# Fitting an antibody to limonene-1,2-epoxide hydrolase

This site on limonene-1,2-epoxide hydrolase poses a mixed chemical problem: greasy helical side chains lie beside exposed backbone groups and charged residues. An antibody must cover the nonpolar surface while compensating polar groups for the water they lose. All structures and binding outcomes here come from prediction rather than experiment.

Target sequence: MSLIEAFNANDLDAITDHFTDTSVYHNIPMEAVTGAAAIREALNGFLGMSTAIDWVLVHIAEGEDGAVLTERVDRFEINGKWLELPVMGTFEVSGGKIQAWRDYFDLNQFQSQLA

Starting antibody variable domains: VH: QVQLVQSGAEVKKTGSSVKVSCKASGYDIDSTKMHWVRQAPGQALEWMGHFRFRKDEAKYNDKFKGRVTLTVDRSMSTAYMELSSLRSEDTAMYYCKTTYNNIDYWGQGTMVTVSS VL: DIVMTQSPDSLAVSLGERATINCKSSQSLLDYFVELDALTWYQQKPGQPPKLLIYWASIRASGVPDRFSGSGSGTDFTLTISSLQAEDVAVYYCQNMKGPPYTFGQGTKVEIK

Folding the sequences together gives this model.
Amino acid sequence: MSLIEAFNANDLDAITDHFTDTSVYHNIPMEAVTGAAAIREALNGFLGMSTAIDWVLVHIAEGEDGAVLTERVDRFEINGKWLELPVMGTFEVSGGKIQAWRDYFDLNQFQSQLA
Amino acid sequence: QVQLVQSGAEVKKTGSSVKVSCKASGYDIDSTKMHWVRQAPGQALEWMGHFRFRKDEAKYNDKFKGRVTLTVDRSMSTAYMELSSLRSEDTAMYYCKTTYNNIDYWGQGTMVTVSS
Amino acid sequence: DIVMTQSPDSLAVSLGERATINCKSSQSLLDYFVELDALTWYQQKPGQPPKLLIYWASIRASGVPDRFSGSGSGTDFTLTISSLQAEDVAVYYCQNMKGPPYTFGQGTKVEIK
């Protein structure tokens, strides 16, 4: 849960603390990013544009193998306008750290809100 | 109507400081950032830094590190850019700028002339 | 810091002809979250503040004529004026919006031939 709180606080250091040098972050429409440092860099651009972040957890479940499955609406305030992204995300957690994070979403739906 | 109104032209001596104001109106300033951009006569645009109102946080271009201070007065909806240790090459037009609902709004510009 | 390099420095084009301005960044401007390039184009006429033309590399700002278009991705970007008009005489700047710092190109002056 603390990852969503870190995003809602727009706290890049707190967000980065959830990952290790082998963690894989994958927005499915893009290429995967490996390692806490690279993940921090990937997140820094868009978080830097946001003036507020409000990620809303809709549903959460745990799979048979211990994976955490989420349905979210990730909301971002950019240039005075709130954008919303419906997302299905999967988290593989080990040792209190995220080892793999995959987010599934409609990229065109998100991009069209930037216009 | 979103509007950014800057303070008037300044003539300063080398070694002194200048503080340019930018009064914002017609929108929620906490939902945006205020950027400061300068342009020396006949030269390219140069980004100086920005201020995030909601986070009360400034970020600076390292070129100006130590000489630029960005502040706000939230009660007056006014952003300030202070440039210290002025040099002749700091002679420029100084702009504040924000983006709101995908529209760019620029202040009218403040000419700062630095002479020895 | 991301360095933005424009070419050419100046360009003379006949009325009604196509003007093409190039902008190259020293690093990719692709944003991971939105998979769009954080690149803006500005038009500036003498004595005026810059006017936003294009954002996210290809999205035309409100009120900008459709003869202006932006293209490119990654590190190579192009502003095209499909049919140059007299009012298009200006200096054009690209700006990196991936930053900070949000650096500008050196500008391209467009004139009528």
């Amino acid at each position: 849960m603390s990852l969503i709180e870190a995003f809602n606080a727009n706290d890049l250091d707190a967000i980065t603390d959830h990952f290790t040098d082998t963690s894989v972050y994958h927005n499915i429409p893009m290429e995967a990013v490996t390692g806490a440092a690279a993940i921090r860099e990937a997140l820094n651009g868009f978080l830097g544009m946001s003036t507020a972040i409000d990620w809303v957890l809709v549903h959460i479940a745990e799979g048979e193998d211990g994976a955490v499955l989420t349905e979210r609406v990730d909301r971002f305030e950019i240039n005075g306008k709130w954008l919303e992204l419906p997302v299905m995300g999967t988290f593989e957690v080990s040792g209190g750290k995220i080892q793999a994070w995959r987010d599934y979403f409609d990229l065109n739906q998100f991009q069209s809100q930037l216009a | 109507q979103v509007q950014l109104v800057q303070s008037g032209a300044e003539v300063k001596k080398t070694g002194s400081s200048v503080k340019v104001s930018c009064k914002a109106s017609g929108y929620d300033i906490d939902s945006t950032k205020m950027h400061w951009v300068r342009q020396a006569p006949g030269q390219a645009l140069e980004w100086m830094g920005h201020f995030r109102f909601r986070k009360d946080e400034a970020k600076y271009n390292d070129k100006f590190k130590g000489r630029v201070t960005l502040t706000v007065d939230r009660s007056m909806s006014t952003a300030y850019m202070e440039l210290s240790s002025l040099r002749s090459e700091d002679t420029a037009m100084y702009y504040c700028k924000t983006t709101y609902n995908n529209i760019d709004y620029w202040g009218q510009g403040t000419m700062v002339t630095v002479s020895s | 810091d991301i360095v933005m390099t424009q070419s050419p420095d100046s360009l003379a084009v006949s009325l009604g002809e196509r003007a093409t301005i190039n902008c190259k960044s020293s690093q990719s401007l692709l944003d991971y979250f939105v998979e769009l390039d954080a690149l803006t184009w500005y038009q500036q006429k003498p004595g005026q503040p810059p006017k936003l033309l294009i954002y996210w590399a290809s999205i035309r700002a409100s009120g900008v004529p459709d003869r202006f278009s932006g293209s490119g991705s990654g590190t190579d970007f192009t502003l095209t004026i499909s049919s140059l008009q007299a009012e298009d005489v200006a200096v054009y700047y690209c700006q990196n919006m991936k930053g900070p710092p949000y650096t500008f190109g050196q500008g391209t002056k467009v004139e009528i031939k």

Numbering is sequential along each chain. Antibody residues are marked heavy or light, and all others belong to the target.

## Light CDR1 and its heavy-chain counterparts

What happens with heavy Arg54Asn and light Asp31Glu? The arginine forms a salt bridge with Glu77, touches Ala52 and hydrogen-bonds to the Thr51 backbone, while the aspartate bonds to the Phe46 backbone.

The design ranks level with the start, which is retained. Both backbone bonds survive and the glutamate reaches Gly45 and Met49, but the salt bridge and Ala52 contact disappear. Gains and losses may cancel.

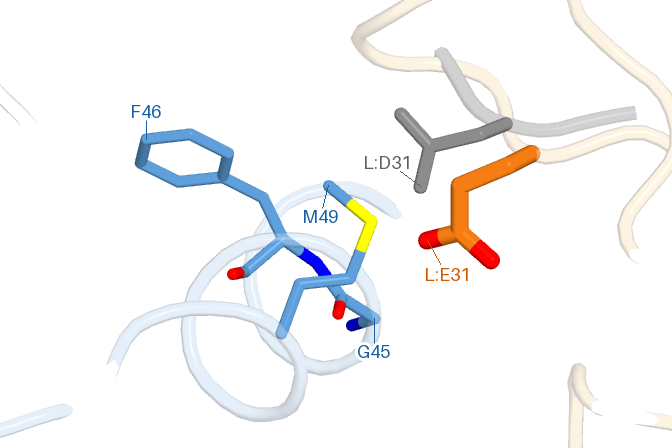
Light Asp31Glu is shown beside Gly45, Phe46 and Met49, with the old side chain gray, the new one orange and target residues blue. The close-ups each come from a single predicted structure, whose polar contacts are dashed; the text goes by what most predictions agree on, which may be fewer bonds.

What comes of heavy Lys33Trp with light Glu35Met? The lysine bonds to the Gly48 backbone. The glutamate lies against Met30 and Leu107, and its backbone bonds to Gln111.

Predicted affinity is essentially unchanged, and neither mutation is kept. Tryptophan adds a bond to the Met49 backbone and methionine repeats the glutamate's contacts, so both probably do much the same jobs as their predecessors.

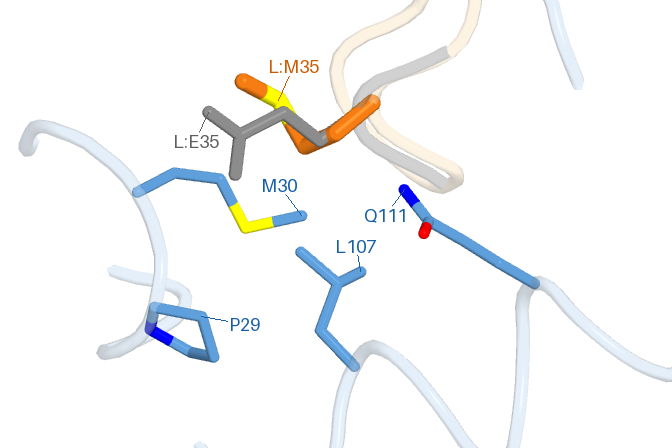
Light Glu35Met appears with Met30, Leu107 and Gln111.

How does heavy Lys33Tyr fare with light Tyr32Arg? The lysine again starts bonded to Gly48. Light Tyr32 nestles among Tyr25, Asn27, Met30, Val33 and Ala42, bonding to the backbones of Asn27 and Glu31.

This design ranks about the same, so the start stands. Light Arg32 retains only Ala42, whereas heavy Tyr33 bonds to the Gly48 and Ser50 backbones and touches Met49 and Thr51. One chain's gain may offset the other's loss.

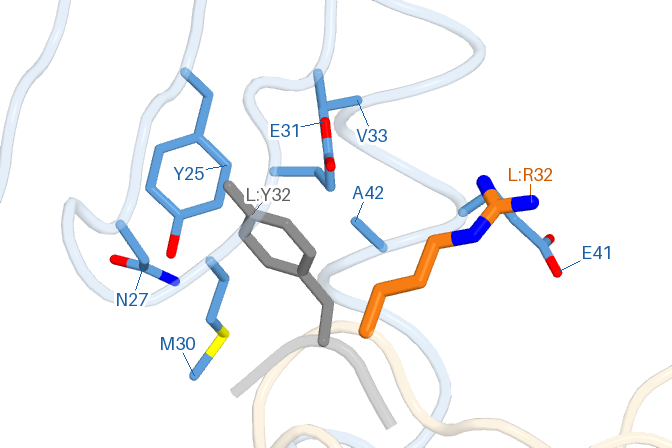
Light Tyr32Arg is drawn among Tyr25, Asn27, Met30, Glu31, Val33 and Ala42.

What does light Leu36Gly do, removing a side chain that rests against Gln111?

It is expected to reduce affinity and is dropped. Glycine makes no lasting target contact, light Val34 loses Phe110, and light Glu35 loses Met30. The leucine probably braces a loop that flexible glycine lets slacken.

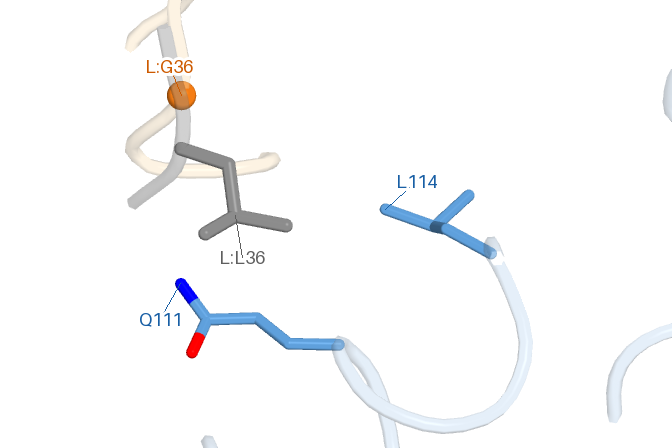
Light Leu36Gly is shown near Gln111 and Leu114.

## Heavy CDR3 and the target's Asn79 loop

Do heavy Thr32Ser and heavy Asn101Trp shift the ranking? Both original residues meet Asn79, the threonine by packing and the asparagine through a hydrogen bond between backbones.

The ranking holds steady, and neither is adopted. Tryptophan preserves that bond and adds contacts with Gly80 and Lys81, while serine only grazes Thr51 and Asn79. A backbone interaction can plausibly accommodate very different side chains.

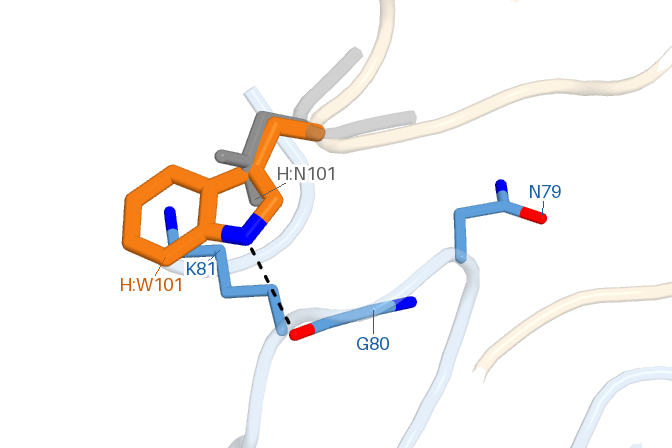
Heavy Asn101Trp appears beside Asn79, Gly80 and Lys81.

What about heavy Asn102Leu, where the asparagine bonds to the backbone of Ala115?

No appreciable change in affinity is expected, so asparagine stays. Leucine leans against Ala115 instead, suggesting that nonpolar contact can stand in for this hydrogen bond.

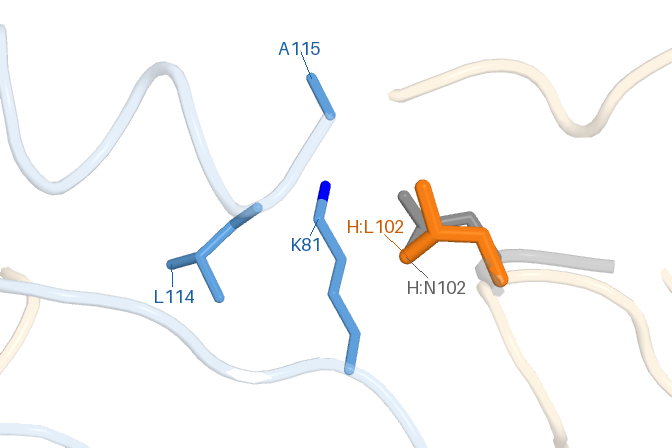
Heavy Asn102Leu is drawn with Lys81, Leu114 and Ala115.

## The Phe46 patch and the polar surface beside it

How does the site respond to heavy Ser31Asn with light Val34Thr? The serine touches Glu77 and uses its backbone to bond with Thr51 and Gly80. The valine contacts Phe46, Phe110 and Leu114, its backbone bonding to Gln111.

The design ranks lower and is set aside. Asparagine bonds to Glu77, but the Gly80 bond and heavy Arg54's salt bridge vanish. Threonine trades Phe46 for Met49. Either the rearranged polar network or a hydroxyl in greasy surroundings could be responsible.

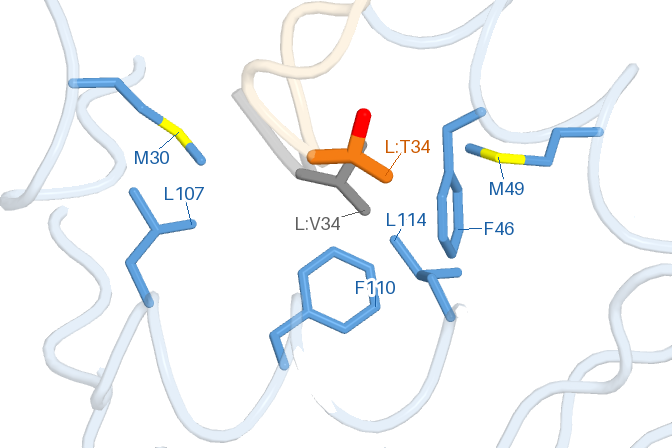
Light Val34Thr is shown among Phe46, Met49, Phe110 and Leu114.

What follows from heavy Arg52Leu with light Phe33Met? The arginine bonds to the Gly48 backbone, and the phenylalanine sits against Leu43, Phe46 and Phe76.

The pair is expected to enhance affinity, making this the best design so far. Leucine and heavy Lys33 both now touch Thr51, while methionine retains Phe46 and Phe76. Leucine may avoid the cost of burying a charge, or flexible methionine may fit more comfortably, but their contributions cannot be separated.

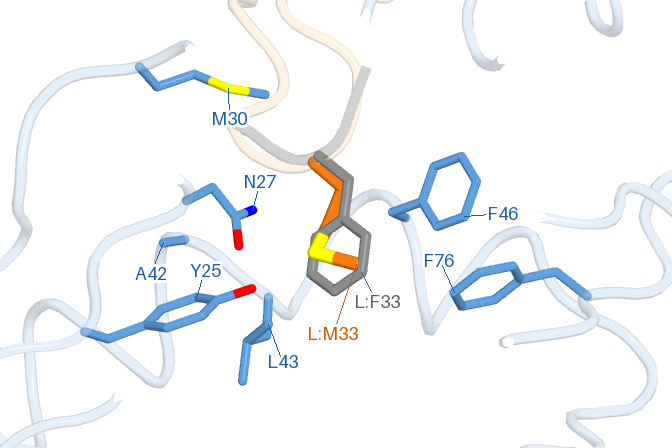
Light Phe33Met appears with Leu43, Phe46 and Phe76.

Does heavy Asn101Asp matter, at a position whose backbone bonds to that of Asn79?

It ranks alongside the best design so far and is not taken up. Aspartate keeps the bond and forms a salt bridge with Lys81, while heavy Ser31 loses touch with Glu77. The new ion pair may only repay the cost of shedding water.

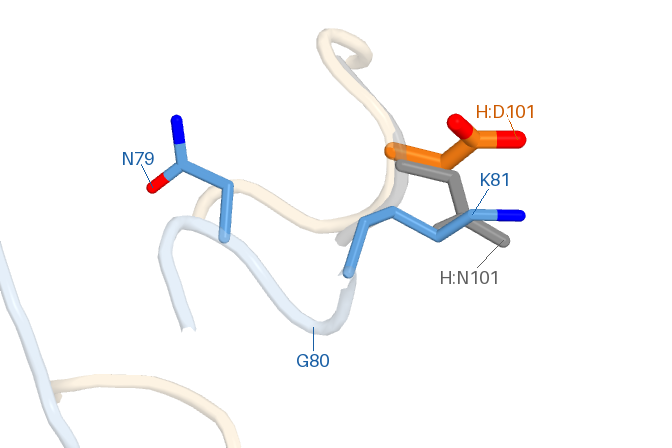
Heavy Asn101Asp is drawn beside Asn79, Gly80 and Lys81.

Where do light Met33Trp and light Tyr55Ile leave the design? The methionine contacts Phe46 and Phe76, while the framework tyrosine now only brushes Leu114 and Ala115.

Together they are expected to reduce affinity, and both are discarded. Tryptophan bonds to Tyr25 and touches the target's Leu43, Phe46, Trp55, Phe76 and Phe110, while isoleucine just skims Leu114. Despite its added contacts, the large ring may crowd the pocket, though losing the tyrosine could also matter.

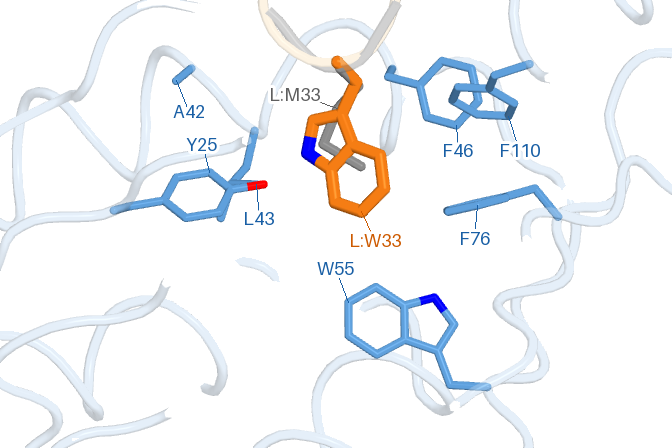
Light Met33Trp is shown with target residues Tyr25, Leu43, Phe46, Trp55, Phe76 and Phe110.

## Around the target's Met30, Thr51 and Asn79

What is the effect of light Glu35Asn, given the glutamate's contacts with Met30 and Leu107 and its backbone bond to Gln111?

This design ranks higher, and the mutation is carried forward. Asparagine retains only the Met30 contact, so the contacts do not explain the gain. A short, neutral side chain may suit the position. Neutrality alone may be insufficient, since the earlier design with methionine here shows no gain.

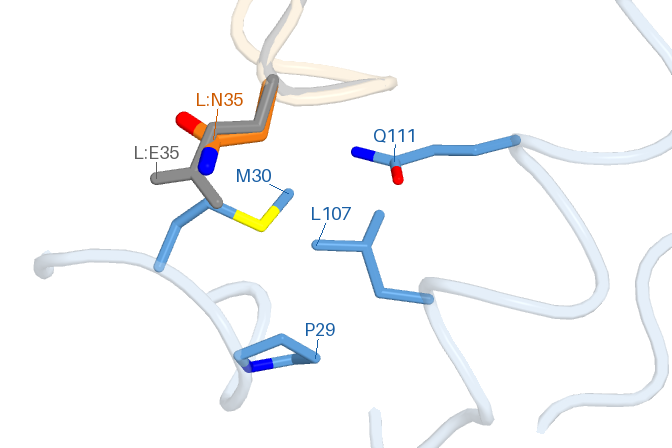
Light Glu35Asn appears near Met30, Leu107 and Gln111.

What if heavy Lys33Ile accompanies heavy Asn101Asp? The lysine bonds to Gly48 and touches Thr51, and the asparagine has its backbone link to Asn79.

Expected affinity stays about level, and the pair is left behind. Isoleucine gives up the hydrogen bond and lies against Met49 and Thr51, apparently an even exchange. Aspartate keeps the link and touches Lys81 without a salt bridge.

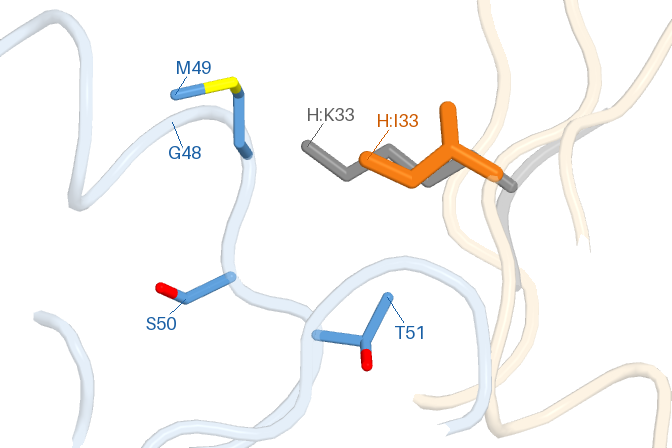
Heavy Lys33Ile is drawn with Gly48, Met49, Ser50 and Thr51.

How do heavy Asn101Asp, light Leu30Tyr, light Val34Ala and light Gly99Ile act together? The asparagine bonds to Asn79, the leucine has no stable target contact, and the glycine grazes Asn44. The valine sits at the nonpolar patch of Phe46, Phe110 and Leu114.

The combination is expected to enhance affinity, and all four are kept. Aspartate adds Lys81, tyrosine brushes Met30, and isoleucine skims Asn44 and Gly45. Alanine retains Phe46 and the backbone bond to Gln111. Elsewhere, light Asn35 picks up Leu107 and Gln111, and heavy Asn102 bonds to Asn79. The smaller alanine may let its loop settle, but no single mutation can be credited, and aspartate alone makes no clear difference in an earlier design.

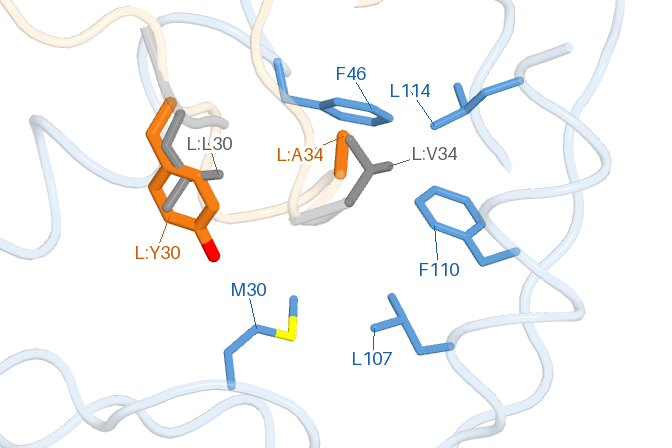
Light Val34Ala and light Leu30Tyr are shown with Met30, Phe46, Leu107, Phe110 and Leu114.

What do heavy Ser31Gly and heavy Thr99Arg bring? The serine's backbone bonds to Thr51 and Gly80, and the threonine rests against Asn79.

The ranking scarcely moves, so neither is retained. Glycine preserves both bonds and arginine still meets Asn79, although heavy Thr32 loses Asn79 and heavy Arg54 loses Ala52. Heavy position 31 seems to work mainly through its backbone.

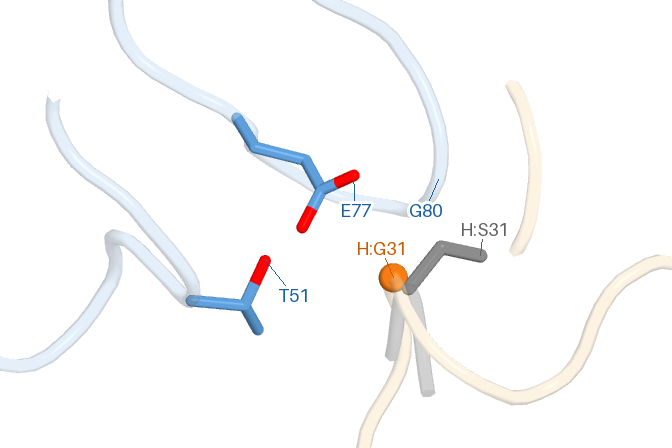
Heavy Ser31Gly appears beside Thr51, Glu77 and Gly80.

## The whole interface

The best design overall carries heavy Arg52Leu and Asn101Asp with light Leu30Tyr, Phe33Met, Val34Ala, Glu35Asn and Gly99Ile. It ranks far higher than the start, and its interface is predicted with confidence.

Final sequences: VH: QVQLVQSGAEVKKTGSSVKVSCKASGYDIDSTKMHWVRQAPGQALEWMGHFLFRKDEAKYNDKFKGRVTLTVDRSMSTAYMELSSLRSEDTAMYYCKTTYDNIDYWGQGTMVTVSS VL: DIVMTQSPDSLAVSLGERATINCKSSQSLYDYMANLDALTWYQQKPGQPPKLLIYWASIRASGVPDRFSGSGSGTDFTLTISSLQAEDVAVYYCQNMKIPPYTFGQGTKVEIK

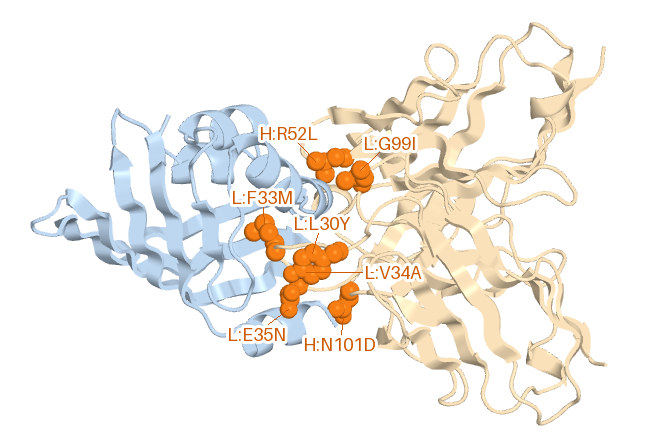
The final complex shows the target in pale blue and the antibody in pale orange, with side chains that differ from the start as orange spheres.

What does this target want from a binder? The predictions favor a light CDR1 fitted around Phe46 and Met30, with flexible, nonpolar methionine at light 33, small alanine at 34, short, neutral asparagine at 35 and leucine retained at 36. Only the last two are tested in isolation. Light Tyr32 and light Trp56 supply further aromatic contact.

On the heavy chain, they favor leucine at 52 against Thr51, judged together with light Met33, and preserved backbone bonds from heavy 31 and 101, where side chains have some latitude. They argue against glycine at light 36 and against two pairings: light Trp33 with light Ile55, and light Thr34 with heavy Asn31. Extra contacts or a new salt bridge do not by themselves ensure higher predicted affinity.